# A helical minibinder on a DUF3783 domain

The surface this binder covers belongs to a DUF3783 domain-containing protein from an unclassified Bacteroides. It spans two helical segments rich in charged side chains and leucines, the strands between them, and adjoining loops. The 89-residue binder meets it mainly through its third helix.

Target sequence: MEEVLLYNLDNEKGNRIKQLCALMKIRFKSVSRVDYLEPIGAIAGIKGVERKNIPFEGQAFTDEMIVFKNFSDKVLEDFLRRYRQSGIEKVALKAGLTPYNIVWNSFQLRDELMREHEEMSKLEK

Starting binder: QEIEELIKRLERLLKKLKEFFPDLPERYREEFKRFIEQASEIIKKLKKGKKPSKEEIEEAEELRRKLLFVLDYLQDKKDEEQKRKKKKR

Modelled complex:
């Protein structure tokens, strides 16, 4: 079933995102900072990806991020369209889970998405 | 079968990119052309080999993931441009 992992969205924006998810029958999970060193596939409950049980302590990133689990291209396109039409403020860091990134931890994914976002932002100059 | 489906998804996204291209502000066109070239090259690689390598599949999936969000980003910027034009007399 479709599910989103929400990072640093325990706020009004995040509540609006959860409401959109509920309307579309999409599950959601807020990711705790103590889990940031776990493989994202384990956080998402993907079979075959096991937790390493390494609790994170220290300074975490504060960037908002949305990770999409088990979305077909069509459902993802529909979700993104409804998001644009809803008036909810944008979350810059978005990614779908793939067979390749499910073994990354949240820091690795965040850093890759930040690099991609900065690359796209340069196009605005 | 999985490779064939990946190719179909990439071809669909490439078609959307090409349809979007005429509506882009000038400042985006060079980089957008790069995305079109990347997608075309990867599709050719996937069709050429009897069995693509793990690296080729990973490259294609990464591009597919990126293109979905690139298209959303560009639509958002197009909508912002249209809002600015409406405020101008």
């Amino acid at each position: 079933m479709e599910e989103v992992l929400l990072y640093n969205l325990d706020n009004e924006k995040g509540n609006r995102i959860k409401q959109l998810c509920a309307l579309m029958k999409i599950r959601f999970k807020s990711v705790s900072r103590v889990d940031y060193l776990e493989p994202i596939g384990a956080i998402a409950g993907i079979k075959g990806v096991e937790r390493k049980n390494i609790p994170f302590e220290g300074q975490a990133f504060t960037d908002e991020m949305i990770v999409f689990k088990n979305f077909s291209d069509k459902v993802l396109e529909d979700f993104l369209r409804r998001y644009r039409q809803s008036g909810i403020e944008k979350v810059a860091l978005k990614a779908g889970l793939t067979p390749y990134n499910i073994v990354w931890n949240s820091f690795q994914l965040r850093d890759e998405l930040m690099r991609e976002h900065e690359e796209m932002s340069k196009l605005e100059k | 079968q999985e490779i064939e489906e990946l190719i179909k998804r990439l071809e669909r996204l490439l078609k959307k990119l090409k349809e979007f291209f005429p509506d882009l502000p000038e400042r985006y066109r060079e980089e957008f052309k790069r995305f079109i070239e990347q997608a075309s090259e990867i599709i050719k690689k996937l069709k050429k080999g009897k069995k693509p390598s793990k690296e080729e599949i990973e490259e294609a999936e990464e591009l597919r993931r990126k293109l979905l969000f690139v298209l959303d980003y560009l639509q958002d910027k197009k909508d912002e441009e249209q809002k600015r034009k409406k405020k101008k007399r």

The structures and binding effects described here, however believable, come from computation and not from measurement. Each step makes one or more substitutions in the parent, the best design so far.

## The central helix and its flanks

Step 1 combines E31H, L68M and Q75L. In the starting binder, E31 rests on target L123, L68 on target D73, L76 and E77, and Q75 on target R84. The trio likely makes the binder neither tighter nor looser than the parent, and is not kept. M68 and L75 retain the old partners, H31 adds target M120, and binder R9 pairs with target D73. These sites may be tolerant, or the effects may cancel.

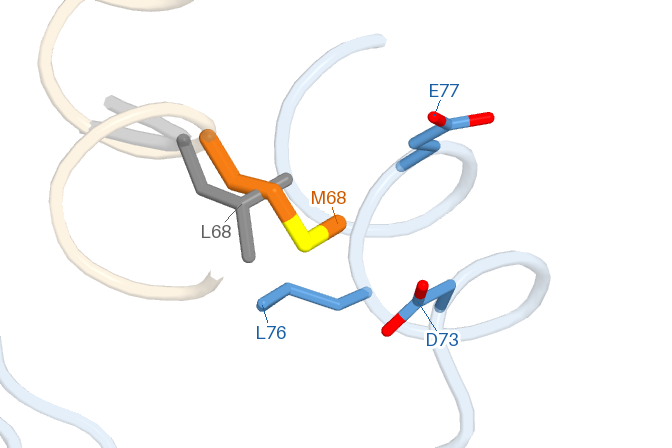
L68M beside target D73, L76 and E77, with the old side chain gray, the new one orange and target residues blue. The close-ups each come from a single predicted structure, whose polar contacts are dashed; the text follows the consensus of the predictions, so the two can differ.

Step 2 brings R27N, F69W and D72T. R27 lies against target E124, and F69 sits among target F68, L76, L80, K94 and A95. D72 touches target L80 and forms a salt bridge with R84. After these substitutions, the predicted affinity is far lower, and no reliable pose emerges. Two charges vanish while a central ring grows, so no single cause can be assigned.

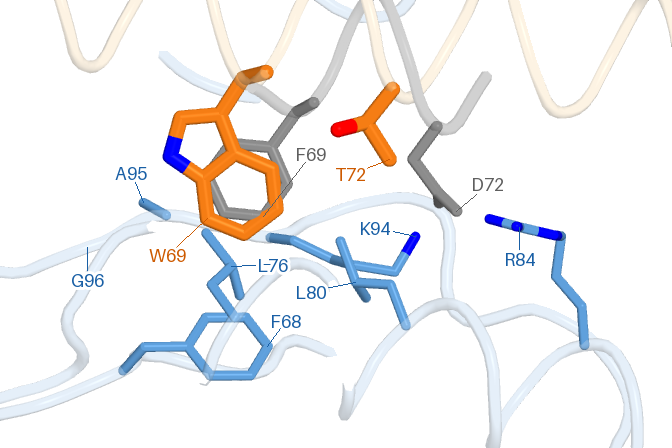
F69W and D72T with target F68, L76, L80, R84, K94 and A95.

Step 3, K16Y, replaces a first-helix lysine that forms a salt bridge with target E77. The change is predicted to hurt binding severely, and the binder's placement becomes uncertain. Either the lost charge or the bulky ring could be responsible.

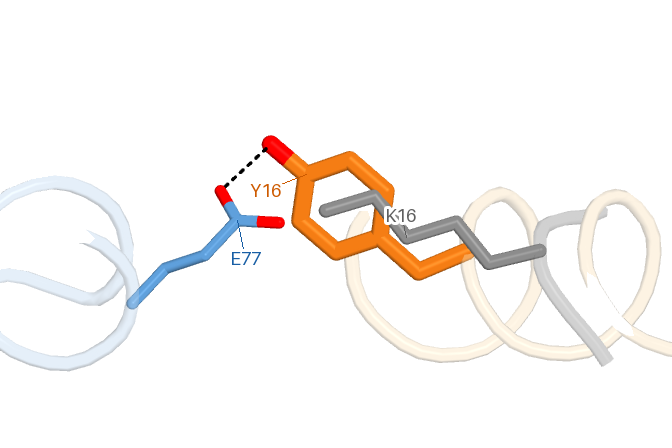
K16Y near target E77.

Step 4 is D79S, at a third-helix aspartate that only grazes target R84. In the model, it seems to hurt binding. S79 has no lasting target contact, although binder R12 gains a salt bridge to target D73. An acid may attract R84 usefully even without close packing.

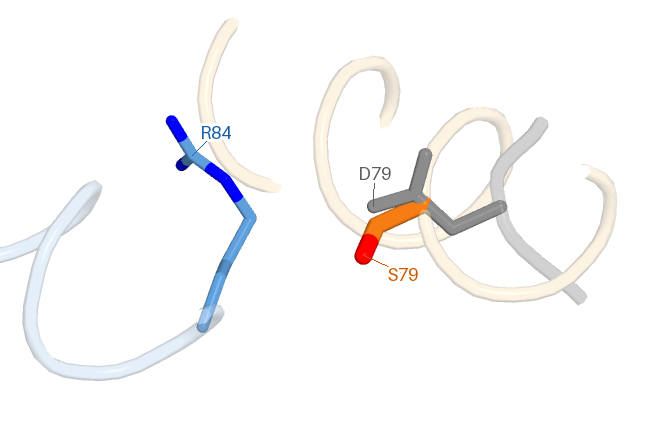
D79S near target R84.

Step 5, D72A, trims the aspartate that touches target L80 and pairs with R84. It likely makes a far looser binder, with no dependable pose. Alanine cannot answer the arginine's charge, which suggests that this salt bridge helps hold the helix in place.

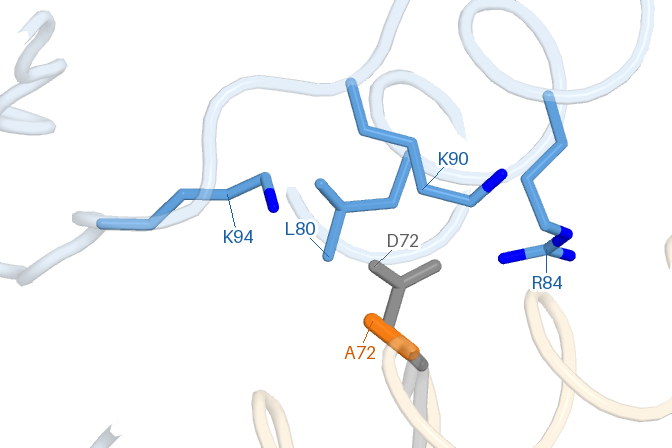
D72A with target L80, R84, K90 and K94.

Step 6, V70I, enlarges a valine resting on target M120. Afterward, the computed affinity is about the same, and the parent stays. I70 makes no persistent target contact, while binder R65 reaches target T98. The contact with M120 from this position appears to contribute little.

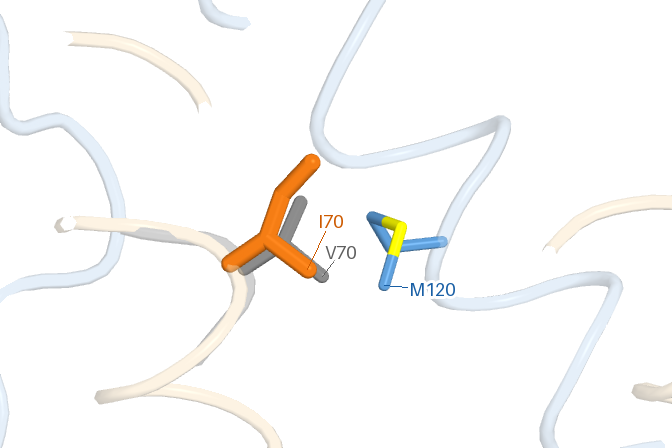
V70I near target M120.

## Around the target's charged side chains

Step 7 joins E58F, D72E and Q75E. E58 lies on target Y100, D72 meets target L80 and R84, and Q75 also leans on R84. The combined change is predicted to hurt binding badly and leaves the pose unresolved. Offering more acid to R84 is apparently not enough, though any of the three could be at fault.

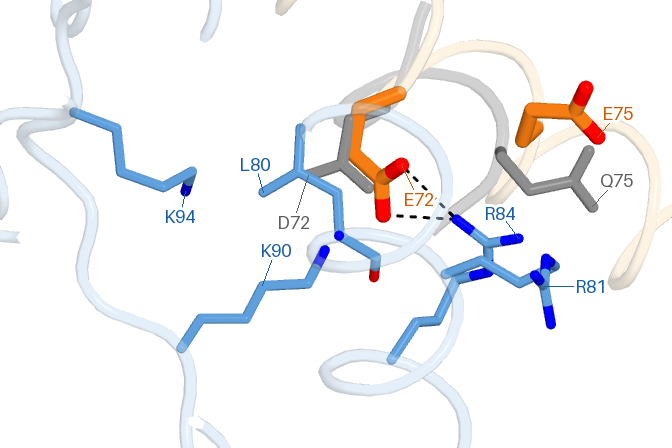
D72E and Q75E with target L80, R81, R84, K90 and K94.

Step 8, K16Q, neutralizes the lysine paired with target E77. This seems not to matter for predicted binding and is not adopted. Q16 just brushes E77, and binder R65 again touches target T98. The salt bridge thus looks dispensable, so the trouble with tyrosine probably lies in its size or rigidity.

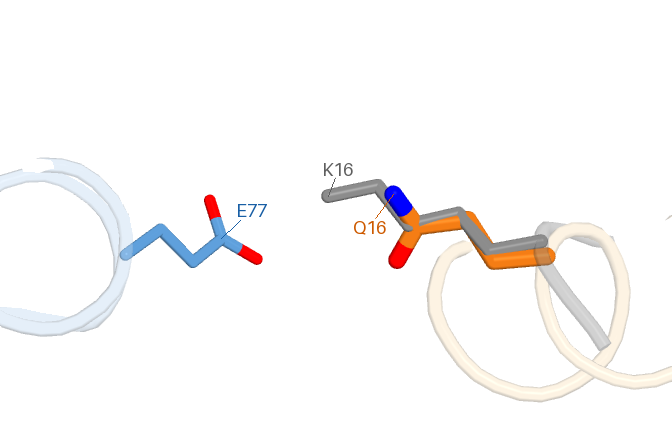
K16Q near target E77.

Step 9, Q75F, puts a ring where glutamine rests against target R84. The binder likely becomes much looser than the parent, and its position cannot be assigned with confidence. Since leucine is tolerated here in step 1, lost polarity is a weak explanation. The ring may instead crowd R84 and its pairing with binder D72.

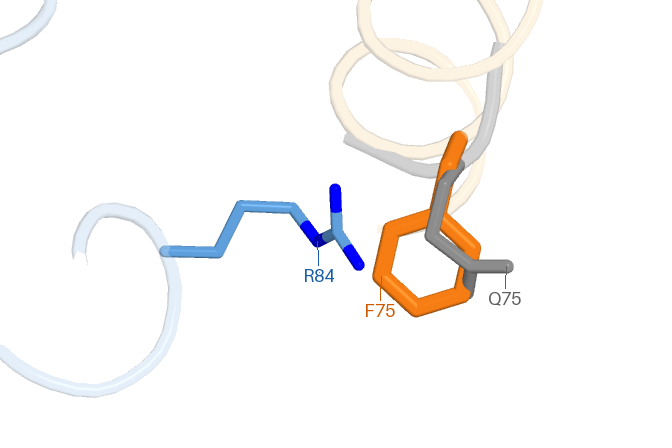
Q75F beside target R84.

## The hydrophobic center

Step 10, F69L, replaces the ring lodged among target F68, L76, L80, K94 and A95. After this substitution, the predicted affinity is far lower, with no trustworthy pose. Leucine is hydrophobic too, so its branched shape may be a poor match in this parent.

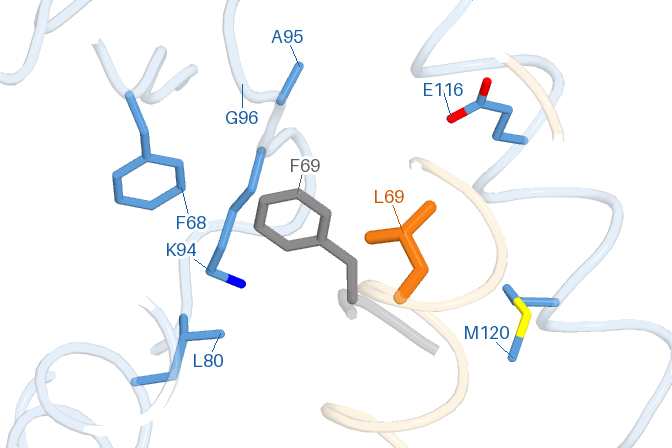
F69L with target F68, L80, K94, A95 and G96.

Step 11, L68I, changes the branching of a side chain that lies on target D73, L76 and E77. The change is predicted to help binding, and this design becomes the parent. I68 keeps D73 and L76 but leaves E77. Branching nearer the backbone may fit against L76 while sparing the glutamate a nonpolar neighbor, though the contacts do not establish this.

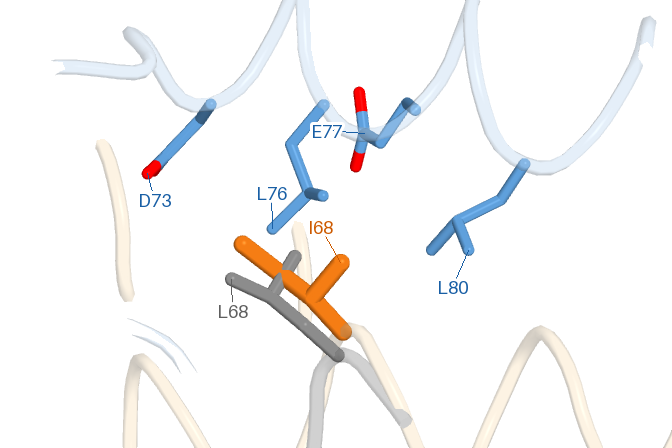
L68I with target D73, L76, E77 and L80.

Step 12 combines L13A, E31P and F69G. L13 skims target E77, E31 rests on target L123, and F69 occupies the patch around target F68 and L80. Together they seem to hurt modelled binding. A13 and G69 lack stable target contacts, P31 stays on L123, and I68 loses target D73. Binder E61, V70 and D72 gain contacts with target P99, M120 and K94, respectively.

The emptied patch and two residues that destabilize helices are all plausible costs. Still, a pose survives with glycine at binder position 69, so lost bulk alone is unlikely to explain the leucine result.

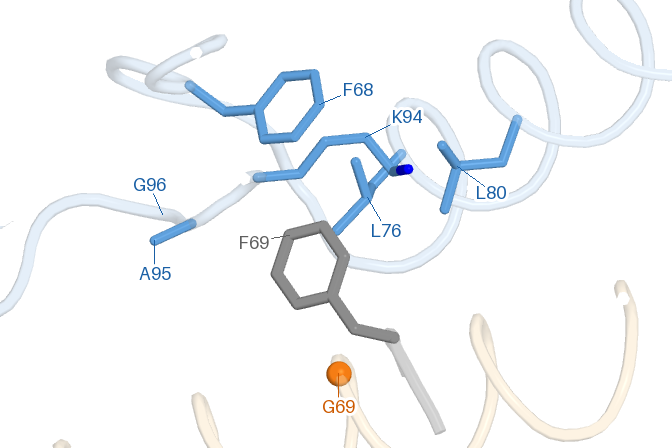
F69G with target F68, L76, L80, K94, A95 and G96.

Step 13, D72E, lengthens the acid that contacts target L80 and R84. It likely gives a looser binder than the parent. E72 keeps the L80 contact and the salt bridge, and also packs against R84. With the charge unchanged, the shorter aspartate presumably offers better geometry or sacrifices less flexibility on binding.

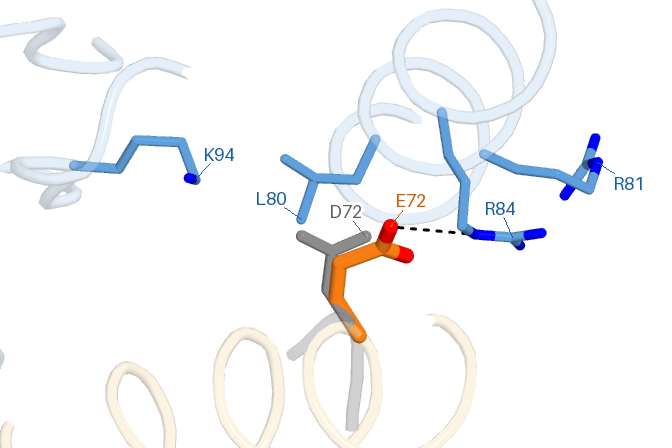
D72E with target L80, R81, R84 and K94.

Step 14 makes E58I, F69M and D76E. E58 touches target Y100, F69 sits in the central patch, and D76 packs and pairs with target K90. After these substitutions, the predicted affinity is higher, and all three pass into the new parent.

I58 lies on Y100, M69 touches target L80 and K94, and E76 keeps the salt bridge. Binder E61 gains target P99, while binder K77 stops packing on target E124. Isoleucine may suit the tyrosine ring, and flexible methionine may adapt where leucine cannot, but neither they nor E76 can be credited individually.

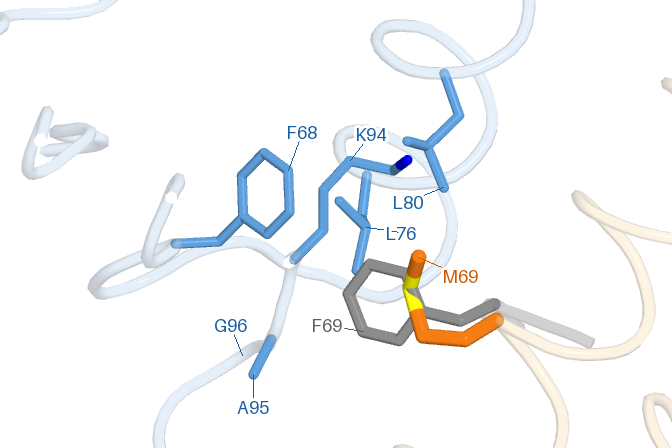
F69M with target F68, L76, L80, K94, A95 and G96.

## The tyrosine loop and the C-terminal helix

Step 15, E62D, shortens a glutamate that, in this parent, hydrogen-bonds to target T98 and packs on T98 and Y100. The change is predicted to hurt binding. D62 hardly reaches Y100 and loses T98, and binder R65 leaves target A95. Aspartate is probably too short to span the gap to the loop.

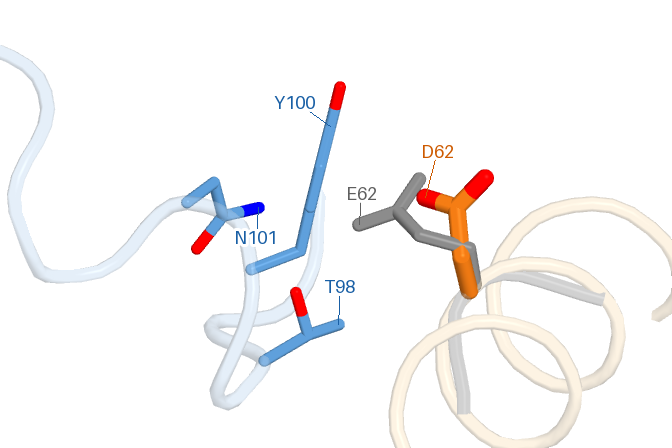
E62D with target T98, Y100 and N101.

Step 16, R27E, reverses the charge of a second-helix arginine that hydrogen-bonds to the backbone of target L123 and rests on E124. In the model, it seems to hurt binding greatly. E27 only grazes target K125, although binder M69 picks up target L76. Glutamate cannot donate the hydrogen bond and is probably repelled by E124.

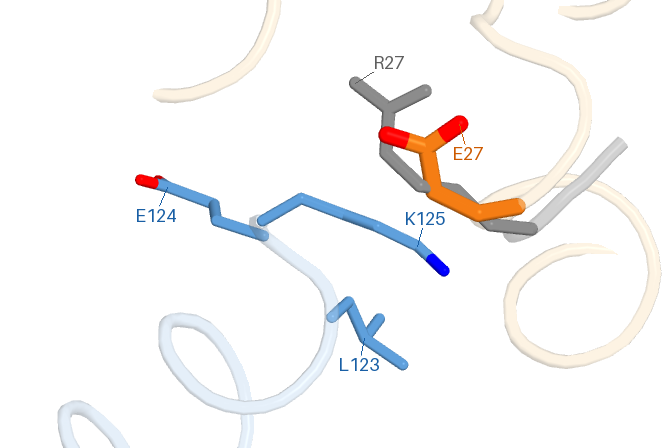
R27E with target L123, E124 and K125.

Step 17, R27K, puts lysine in place of that same arginine, which meets target L123 and E124. It likely makes a tighter binder than the parent, and is kept. K27 loses the hydrogen bond and only brushes E124. Binder R12, K66 and M69 gain packing on target K74, E116 and F68, respectively, while binder E61, R64 and R65 lose packing on target P99, D73 and A95. Positive charge therefore seems to matter more here than the hydrogen bond. The contacts do not clearly explain lysine's advantage over arginine.

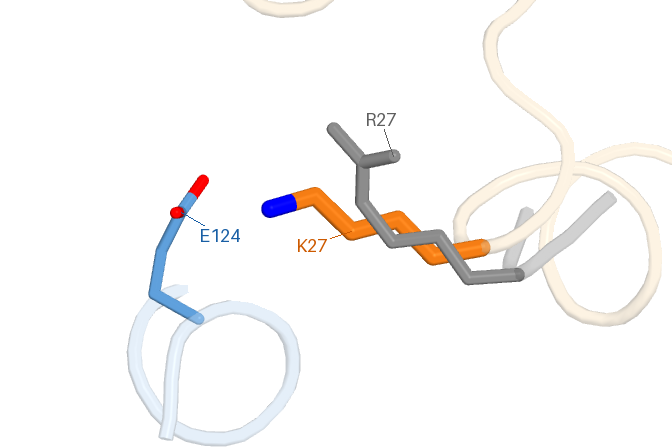
R27K near target E124, with the old binder laid onto the new pose.

## The interface as a whole

The best design carries R27K, E58I, L68I, F69M and D76E. It is predicted to bind far better than the starting binder, with a confidently modelled interface.

Final binder: QEIEELIKRLERLLKKLKEFFPDLPEKYREEFKRFIEQASEIIKKLKKGKKPSKEEIIEAEELRRKLIMVLDYLQEKKDEEQKRKKKKR

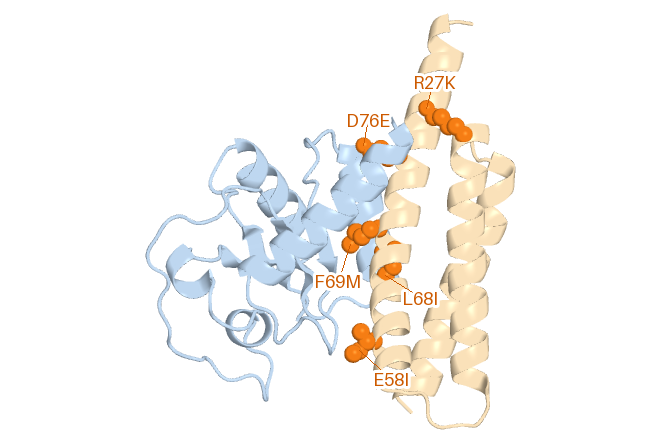
The final complex, with the target pale blue, the binder pale orange and the side chains that differ from the start as orange spheres.

The predictions favor a hydrophobic center of the right shape. Binder I68 covers target L76, and binder M69 meets target F68, L80 and K94. The methionine is supported only in combination with I58, on target Y100, and E76, paired with target K90.

Around that center, they favor acids of particular lengths: the short D72 against target R84, D79 nearby, and the longer E62 toward the T98 loop. Binder position 27 does best with lysine, facing the acidic end of the target's last helix. Binder R64, R65, K66 and K77 supply further salt bridges to target D73, E116 and E124, and binder Y73 rests on target M120, though none of these binder positions is tested.

The same predictions argue against tyrosine at binder position 16, phenylalanine at 75, leucine at 69, an acid at 27, and removing or lengthening the aspartate at 72. On this surface, even swaps that preserve charge or hydrophobicity can shift predicted binding in either direction, so length and branching deserve close attention.